The target is carboxy-S-adenosyl-L-methionine synthase from Ruthia magnifica subsp. Calyptogena magnifica.

Target sequence: MRDNIFTKENDLVNFAFDSQVANVFDDMVKRSVPAYQSMIEMISLSVKTYGQDNTNYYDLGASTGATSIALGINNPHSNNQIIALDNSPDMVKKCQQNLAGKIDNVDVICGDILDMKFENASIIVLNLTLQFIAPNNRQALINRIYKDLNTNGALIISEKIHFNDQQKQKQIAKLHLNFKRANGYSELEITNKRQSIENVLITDSKQTHFKRFNMAGFKNSICHFQCLNFVSFLAVK

Starting minibinder sequence: SPRAKYKRKLDALLDPFLDRREAINNDPSFESEEDRNAAAAQAKREFLEAHKPLYAEHKREQAEAKQ

The predicted pose of the binder on its target:
């Protein structure tokens, strides 16, 4: 039976990350995202390099809090606050539980990324999040991030991508399917939710991501990590 | 602390919402999954509307504590 991931009244990609999904989310990611820990390390390197004293770090689509933990534990800068945002109250509750006792200067909030104003921000992260925002809203979001980001601040985006070359897309999709099989992804007890999440995940090509950064004003952006069809981008203001 | 106060107030919103979501998910009286999804969406909207002023107040209190 179909779940309630999307409603017609919601422009944000809205999927029902209920408590069932929140409880197994970390395991779901590990079984479906090749080299996920390396993506987290890219975030850790970014805060070390581009974080600034007396500024805020934003984790947009924080889910269970892995990015926020990485930002907090690996922060060499002074007087920083982490704002961890998710639009799922179930994820917000799980994130609070997971952060407890690990990092102190974090606010977990529930809200829509598209309604956020980023204040005094040196680091903004979209870790596997932009792919769930409706494609027609993505440029406006990146434009606003560029506008609100402090000078010399950084946007880090990790994403599943597609390839415009259909043969390459088929080859990589086959490898990714076998990665998920090898890691027991199909054995998760959330099979109907898993399919619904996969149906609403809308990828962009690497070239589309770079075009969007450039149009927002970022003059310095790179893809600093890729494994199969998963990438991380760093865009510096 | 302002952050501890915020966490307590957020939990006071979260816990009833999570209970309501679970009740909606488990209620066999819904005639369709569309109706169930609409009830869940309404509960979420109500939570988000209550959360906005809570977070706005927290930001003000946090800024004042730094003064």
């Amino acid at each position: 039976m179909r779940d309630n991931i999307f409603t017609k009244e919601n422009d944000l990609v809205n999927f029902a990350f209920d408590s069932q999904v929140a409880n197994v989310f970390d395991d779901m990611v590990k079984r479906s995202v090749p080299a996920y820990q390396s993506m987290i390390e890219m975030i850790s390197l970014s805060v070390k390099t581009y974080g600034q004293d007396n500024t805020n770090y934003y984790d947009l689509g924080a889910s269970t809090g892995a990015t926020s933990i990485a930002l907090g534990i690996n922060n060499p800068h002074s007087n920083n606050q982490i704002i961890a945002l998710d639009n799922s109250p179930d994820m917000v509750k799980k994130c609070q539980q997971n952060l407890a006792g690990k990092i102190d200067n974090v606010d977990v909030i529930c809200g829509d990324i598209l309604d956020m104003k980023f204040e005094n921000a040196s680091i903004i992260v979209l870790n596997l999040t932009l792919q769930f925002i409706a494609p027609n809203n993505r440029q406006a979001l990146i434009n606003r991030i560029y506008k609100d980001l402090n000078t010399n601040g950084a946007l880090i985006i990790s994403e599943k991508i597609h390839f415009n070359d259909q043969q390459k897309q088929k080859q990589i999709a086959k490898l990714h399917l076998n990665f998920k099989r090898a890691n027991g992804y199909s054995e998760l007890e959330i099979t109907n939710k898993r399919q619904s999440i996969e149906n609403v995940l809308i990828t962009d090509s690497k070239q589309t991501h770079f075009k969007r950064f450039n149009m927002a004003g970022f003059k310095n952006s790179i893809c600093h990590f890729q494994c199969l069809n998963f990438v991380s981008f760093l865009a510096v203001k | 602390s302002p952050r501890a106060k915020y966490k307590r107030k957020l939990d006071a919103l979260l816990d009833p919402f999570l209970d309501r979501r679970e009740a909606i998910n488990n209620d066999p009286s819904f005639e369709s999954e569309e109706d169930r999804n609409a009830a869940a969406a309404q509960a979420k909207r109500e939570f988000l509307e209550a959360h906005k002023p809570l977070y706005a107040e927290h930001k003000r209190e946090q800024a004042e504590a730094k003064q």

All structures and binding outcomes described here are computed predictions, and none has been measured.

The first step changes K to R at position 7 of the binder, and the variant's predicted binding outperforms that of the starting design. In helix 1, K7 only grazes target Q96. R7 lies against Q96 and hydrogen bonds to the backbone of target D104 and V106, while binder R3 gives up its own bond to V106. The branched guanidinium group probably helps in this design by bridging backbone carbonyls. The R7 variant becomes the baseline, the design on which further edits are made.

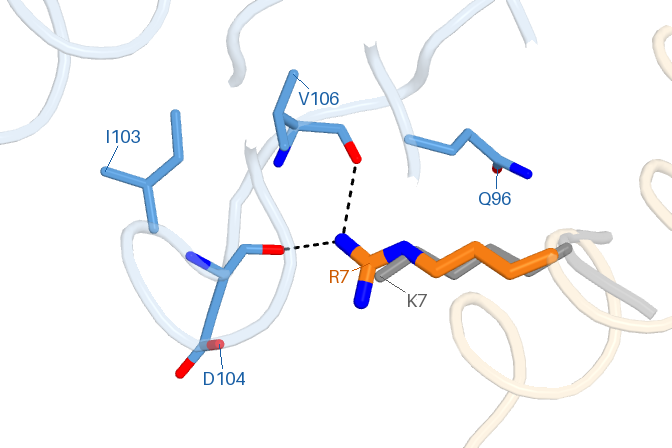
K to R at position 7, with the old side chain gray, the new one orange and target Q96, I103, D104 and V106 blue. Each close-up shows one of several predicted models, with close polar atoms joined by dashes; some don't hold up in repeat predictions, and the text doesn't count them.

The predicted outcome of Q to K at position 62, in helix 2, is essentially no change in target engagement. Lysine keeps the hydrogen bond to target Q81 and adds a salt bridge to target D107, but binder H58 no longer rests against D107. These effects may cancel, and the edit is not kept.

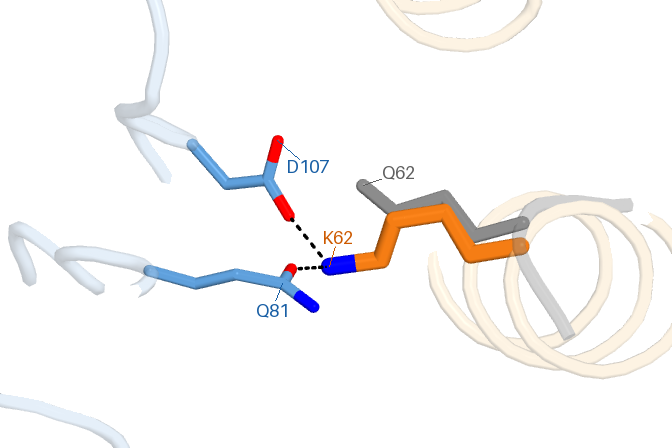
Q to K at position 62, beside target Q81 and D107.

With K to N at position 59, the binder is expected to bind far less tightly. K59, in helix 2, forms a salt bridge with target E119, which a short, neutral asparagine cannot reproduce. That loss is a plausible cause, although the variant cannot be placed reliably on the target and its contacts are unknown. K59 stays.

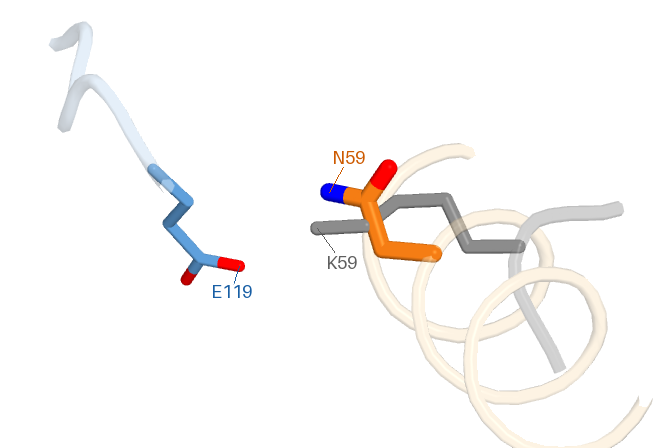
K to N at position 59, with target E119.

Introducing L to H at position 18 and K to L at position 44 is predicted to lower binding. L18 lies against target D90 and K93, which histidine only skims. L44 keeps contact with target P89 and reaches target L12, but lacks lysine's hydrogen bond to the target N87 backbone. The salt bridges from binder D11 to target K93 and binder R21 to target D90 also disappear, and R21 comes near the like-charged target K193. Neither edit can be singled out, and both are dropped.

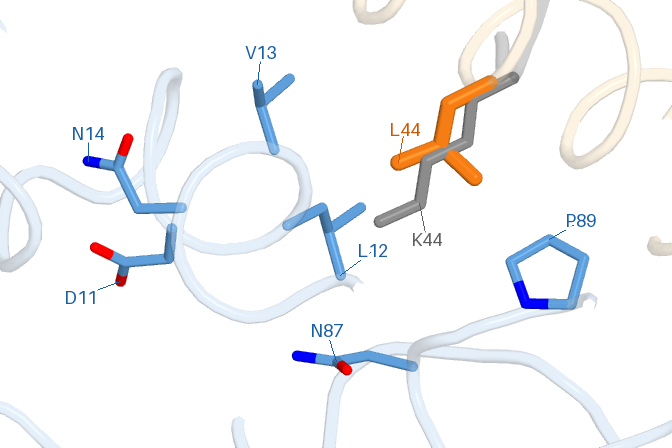
K to L at position 44, among target L12, N14, N87 and P89.

According to the structural model, D to H at position 11 leaves binding largely unaffected. This helix 1 aspartate pairs with target K93 and hydrogen bonds to target Q96, whereas histidine finds no lasting partner. These links appear dispensable, perhaps because binder D15 also pairs with K93. The baseline keeps D11.

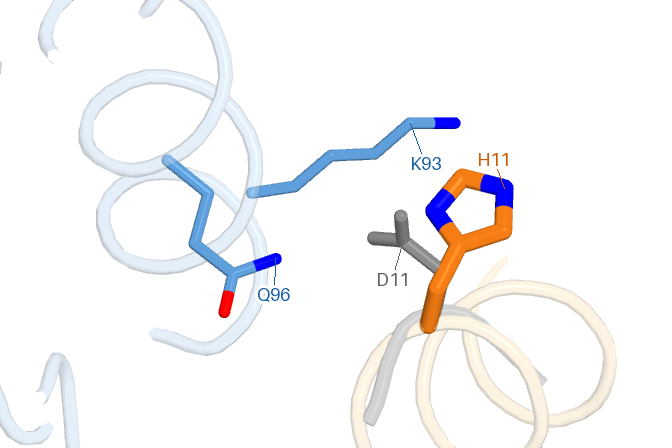
D to H at position 11, near target K93 and Q96.

Predicted binding after D to W at position 11 is on par with that of the baseline. The indole trades aspartate's polar links for packing against target K93 and Q97. Helix 2 gains contacts near the target's N terminus, while binder L18 loses touch with target D90 and K93. The exchange brings no evident benefit and is not adopted.

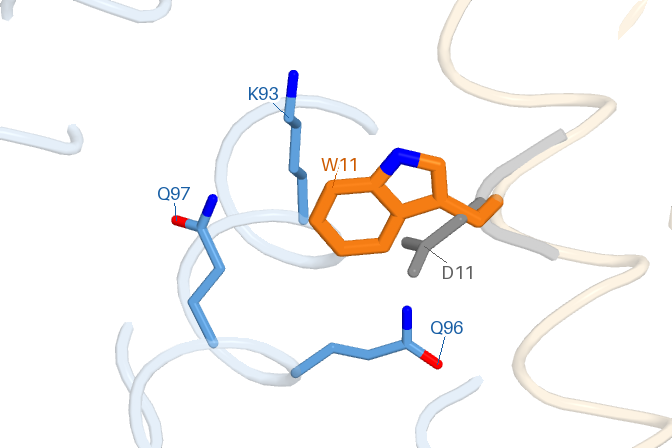
D to W at position 11, with target K93, Q96 and Q97.

The next step combines A to Y at position 41 with Q to N at position 62, and the variant's modelled binding parallels the baseline. Tyrosine reaches the target's D11 from a helix 2 site that had no stable contact, and the shorter amide at 62 still hydrogen bonds to target Q81. Binder K44, meanwhile, loses contact with target P89. Neither edit is carried forward.

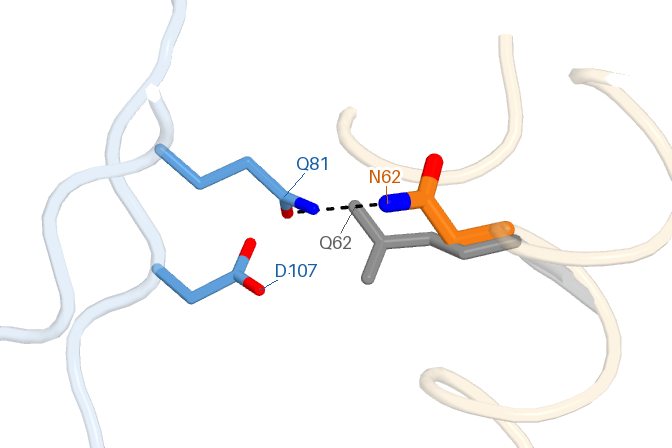
Q to N at position 62, beside target Q81 and D107.

The computed outcome of K to F at position 44 is no appreciable change in engagement. The ring cannot hydrogen bond to the target N87 backbone, but it spreads across target L12, P89 and C110. Binder F47 loses contact with P89, and binder L18 with target D90 and K93, so packing seems redistributed more than improved. The baseline is unchanged.

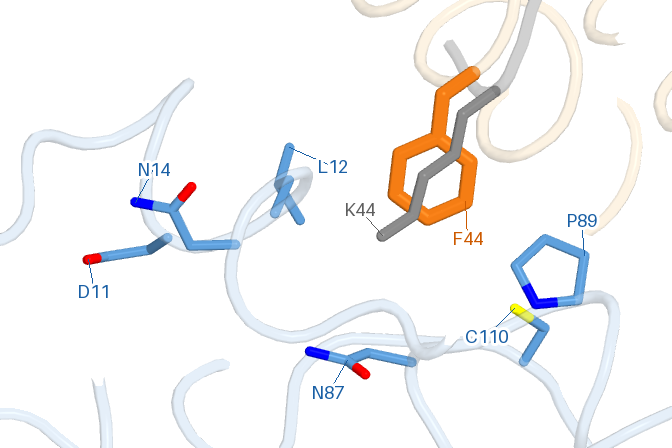
K to F at position 44, among target L12, N87, P89 and C110.

With R to N at position 3, the binder is expected to bind about as tightly. Near the start of helix 1, R3 hydrogen bonds to target Q81, touches N105 and forms a salt bridge with D107. Asparagine instead bonds to the target D104 backbone. A new hydrogen bond from binder Y55 to target D107 may help compensate. R3 is retained.

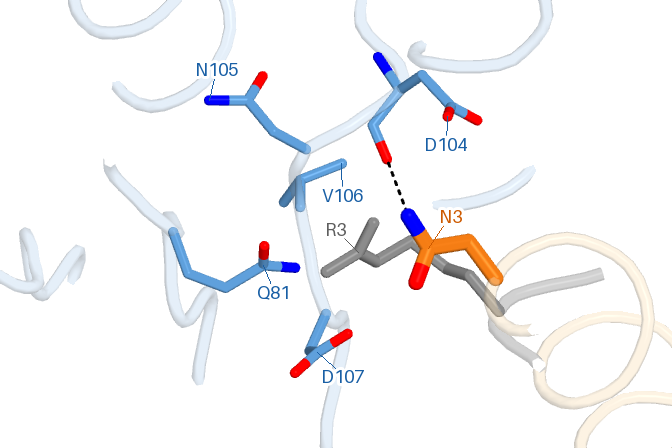
R to N at position 3, with target Q81, D104, N105 and D107.

Introducing Q to M at position 62 is predicted to leave binding intact. Methionine loses the hydrogen bond to target Q81 and only brushes that residue, while binder N25 gains a bond to target D18. A polar group at 62 therefore seems optional. The edit is set aside.

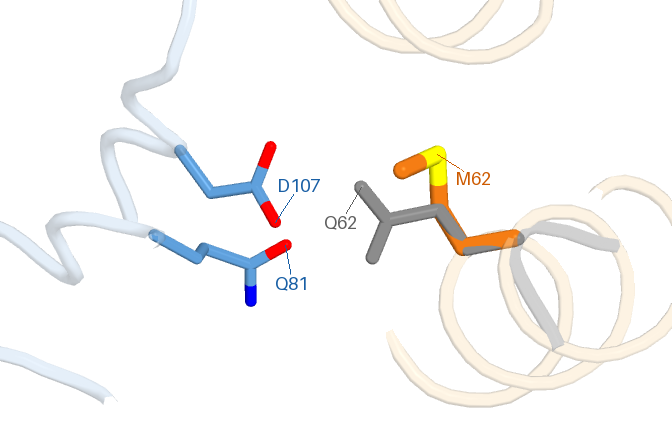
Q to M at position 62, near target Q81 and D107.

According to the structural model, L to Q at position 14 together with L to Q at position 18 greatly decreases binding. In the baseline, L14 covers target P89, V92 and K93, and L18, a helical turn away, meets D90 and K93. Polar amides probably suit this surface of proline, valine and lysine methylene groups poorly. The variant has no dependable placement on the target, and each edit's share of the loss is unknown. Both are discarded.

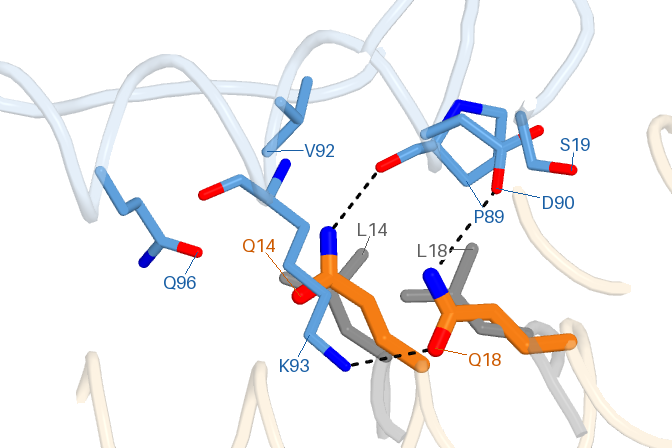
L to Q at positions 14 and 18, with target P89, D90, V92 and K93.

Modelled binding after N to Y at position 37 is level with that of the baseline. N37, in helix 2, already touches target F15. The larger ring also reaches target L12, and binder A40 settles against F15. The contacts do not explain why this extra packing brings no gain, and N37 stays.

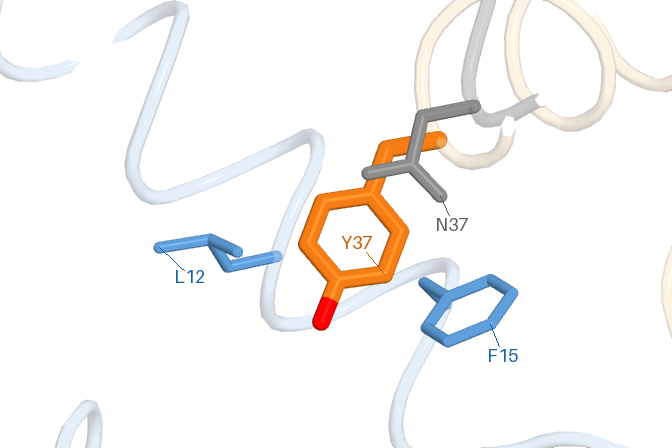
N to Y at position 37, beside target L12 and F15.

The variant with R to V at position 3 roughly matches the baseline in predicted binding. Valine loses arginine's polar links to target Q81 and D107 and makes only glancing contact. Binder R7 rearranges, giving up the target D104 backbone but gaining interactions with target Q96, L99 and I103, which may make up the difference. The edit is not kept.

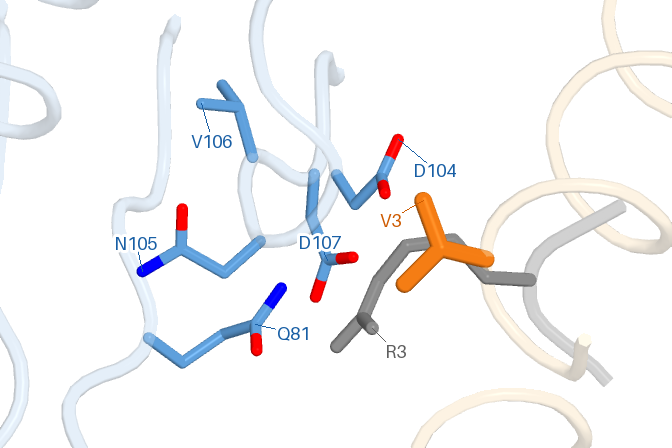
R to V at position 3, with target Q81, D104, V106 and D107.

The predicted outcome of R to Y at position 3 is a large loss of engagement. Tyrosine lies against target D107 and V108 and hydrogen bonds to the V108 backbone, and the binder shifts. Binder Y6 moves its bond from V108 to the target C110 backbone, and binder R7 loses its bonds to target D104 and V106. Since asparagine and valine are tolerated, displacement by the bulky ring is a likelier cause than the missing charge. R3 remains.

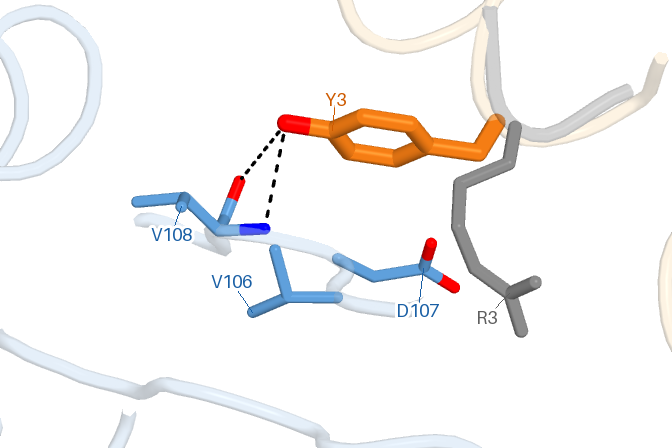
R to Y at position 3, with the old binder laid onto the new pose beside target V106, D107 and V108.

With N to Q at position 37 and Q to M at position 62, the binder is expected to bind about as tightly as before. Q37 preserves the contact with target F15, and M62 again forfeits the hydrogen bond to target Q81. Helix 2 picks up contacts with target R2, F6 and F15 without apparent net benefit. Neither edit is adopted.

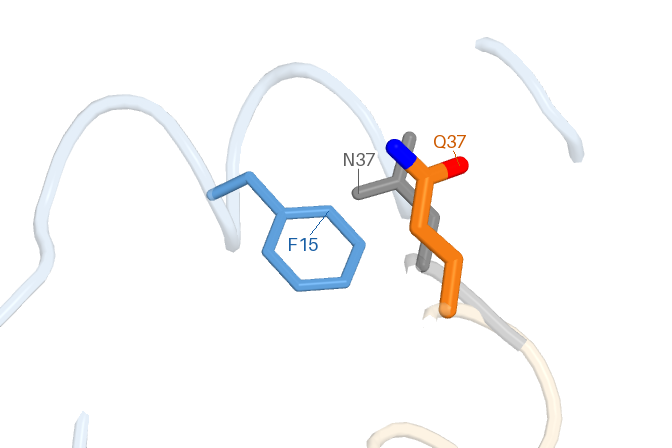
N to Q at position 37, next to target F15.

Introducing R to E at position 7 is predicted to lower binding. Glutamate cannot donate hydrogen bonds to the backbone carbonyls of target D104 and V106, and it scarcely reaches target Q96. Binder R3 also leaves target Q81, N105 and D107 for the I103 and D104 backbone. A negative charge seems ill suited to this carbonyl-lined site, and the baseline keeps R7.

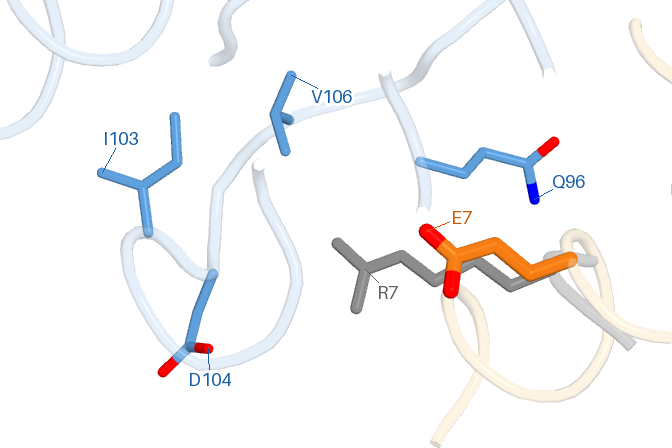
R to E at position 7, with target Q96, I103, D104 and V106.

According to the structural model, L to F at position 18 slightly increases binding. Phenylalanine keeps leucine's contacts with target D90 and K93 and extends to P89, although binder L14 loses touch with target V92. A broad nonpolar ring against proline may account for the small gain. F18 joins R7 in the baseline.

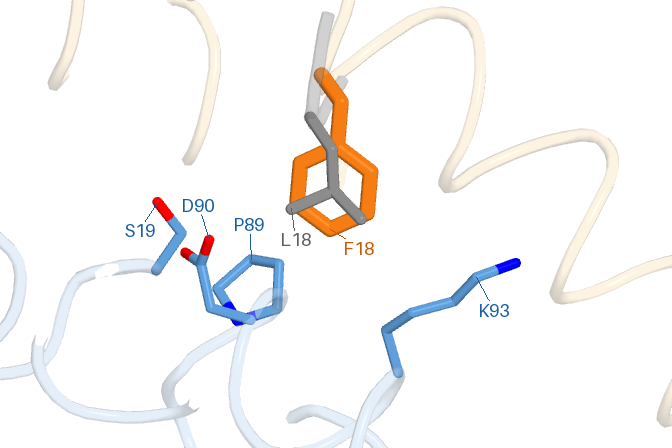
L to F at position 18, among target S19, P89, D90 and K93.

Predicted binding after A to V at position 40 and K to Y at position 44 is better than that of the baseline. Neither residue at 40 makes a persistent target contact. Y44 retains lysine's bond to the target N87 backbone and its contact with P89, but gives up target N14, and binder R7 regains contact with target Q96. Tyrosine may suit the site by pairing a rigid ring with a hydrogen bond donor, but this step does not separate the two edits. Both enter the baseline.

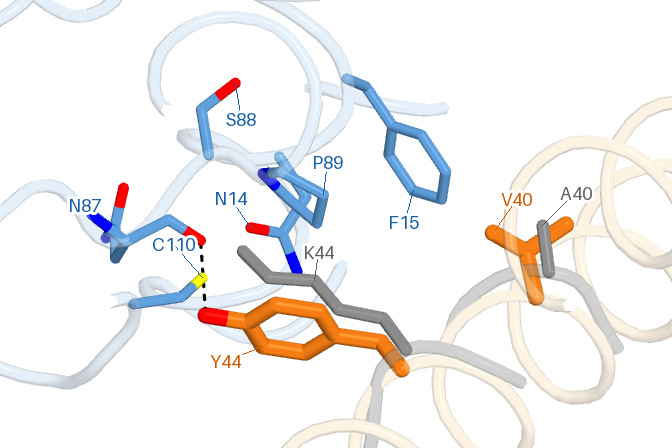
K to Y at position 44 and A to V at position 40, with target N14, F15, N87 and P89.

The variant with R to K at position 7 parallels the baseline in computed binding. Lysine again only grazes target Q96 and loses the backbone bonds to target D104 and V106, but binder R3 now takes over both. That substitution may explain why arginine's earlier advantage is not seen here. R7 is kept.

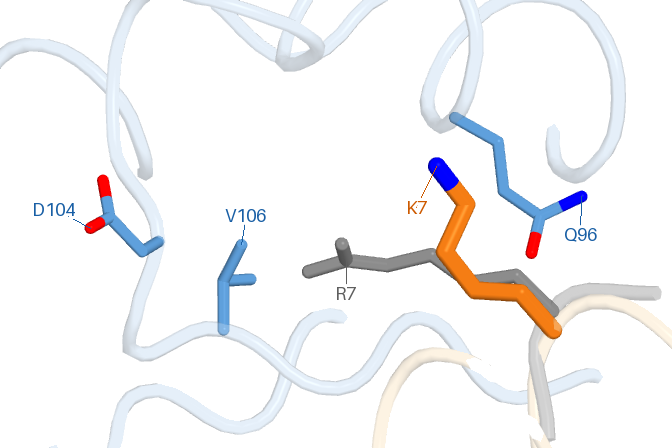
R to K at position 7, near target Q96, D104 and V106.

The best design overall carries K to R at position 7, L to F at position 18, A to V at position 40 and K to Y at position 44. It is predicted to bind far better than the starting design, and its interface is modelled with confidence.

Final sequence: SPRAKYRRKLDALLDPFFDRREAINNDPSFESEEDRNAAVAQAYREFLEAHKPLYAEHKREQAEAKQ

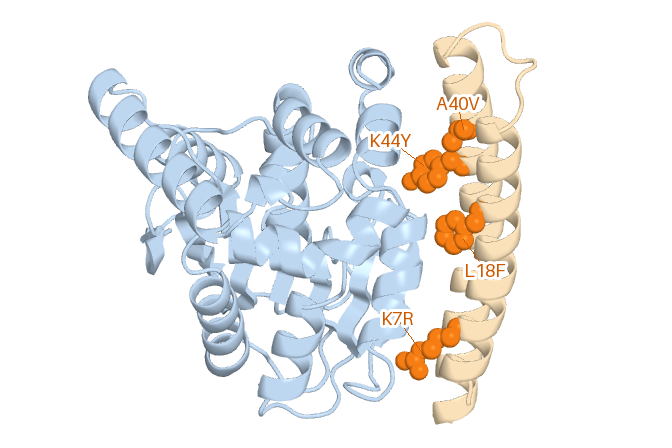
The whole final complex, with the target pale blue, the binder pale orange and the side chains that differ from the start as orange spheres.

The predictions favor a binder that covers the target surface around P89, D90 and K93 with nonpolar side chains: leucine at 14 and phenylalanine at 18, supported by the unedited F17 and F47. At binder position 44 they favor tyrosine, tested only alongside V40, which meets target P89 and bonds to the N87 backbone. Along target D104 to C110, they favor hydrogen bonds to the backbone, supplied by binder R7 and the unedited Y6 and H51. Lysine can serve at 7 in the final design, apparently because R3 fills in. Binder position 59 is best left as a lysine facing target E119.

Binder positions 11, 37 and 62 tolerate the replacements tried, and added contacts near the target's N terminus bring no predicted gain. The changes the predictions disfavor are tyrosine at 3, glutamate at 7, asparagine at 59, glutamine at both 14 and 18, and histidine at 18 combined with leucine at 44.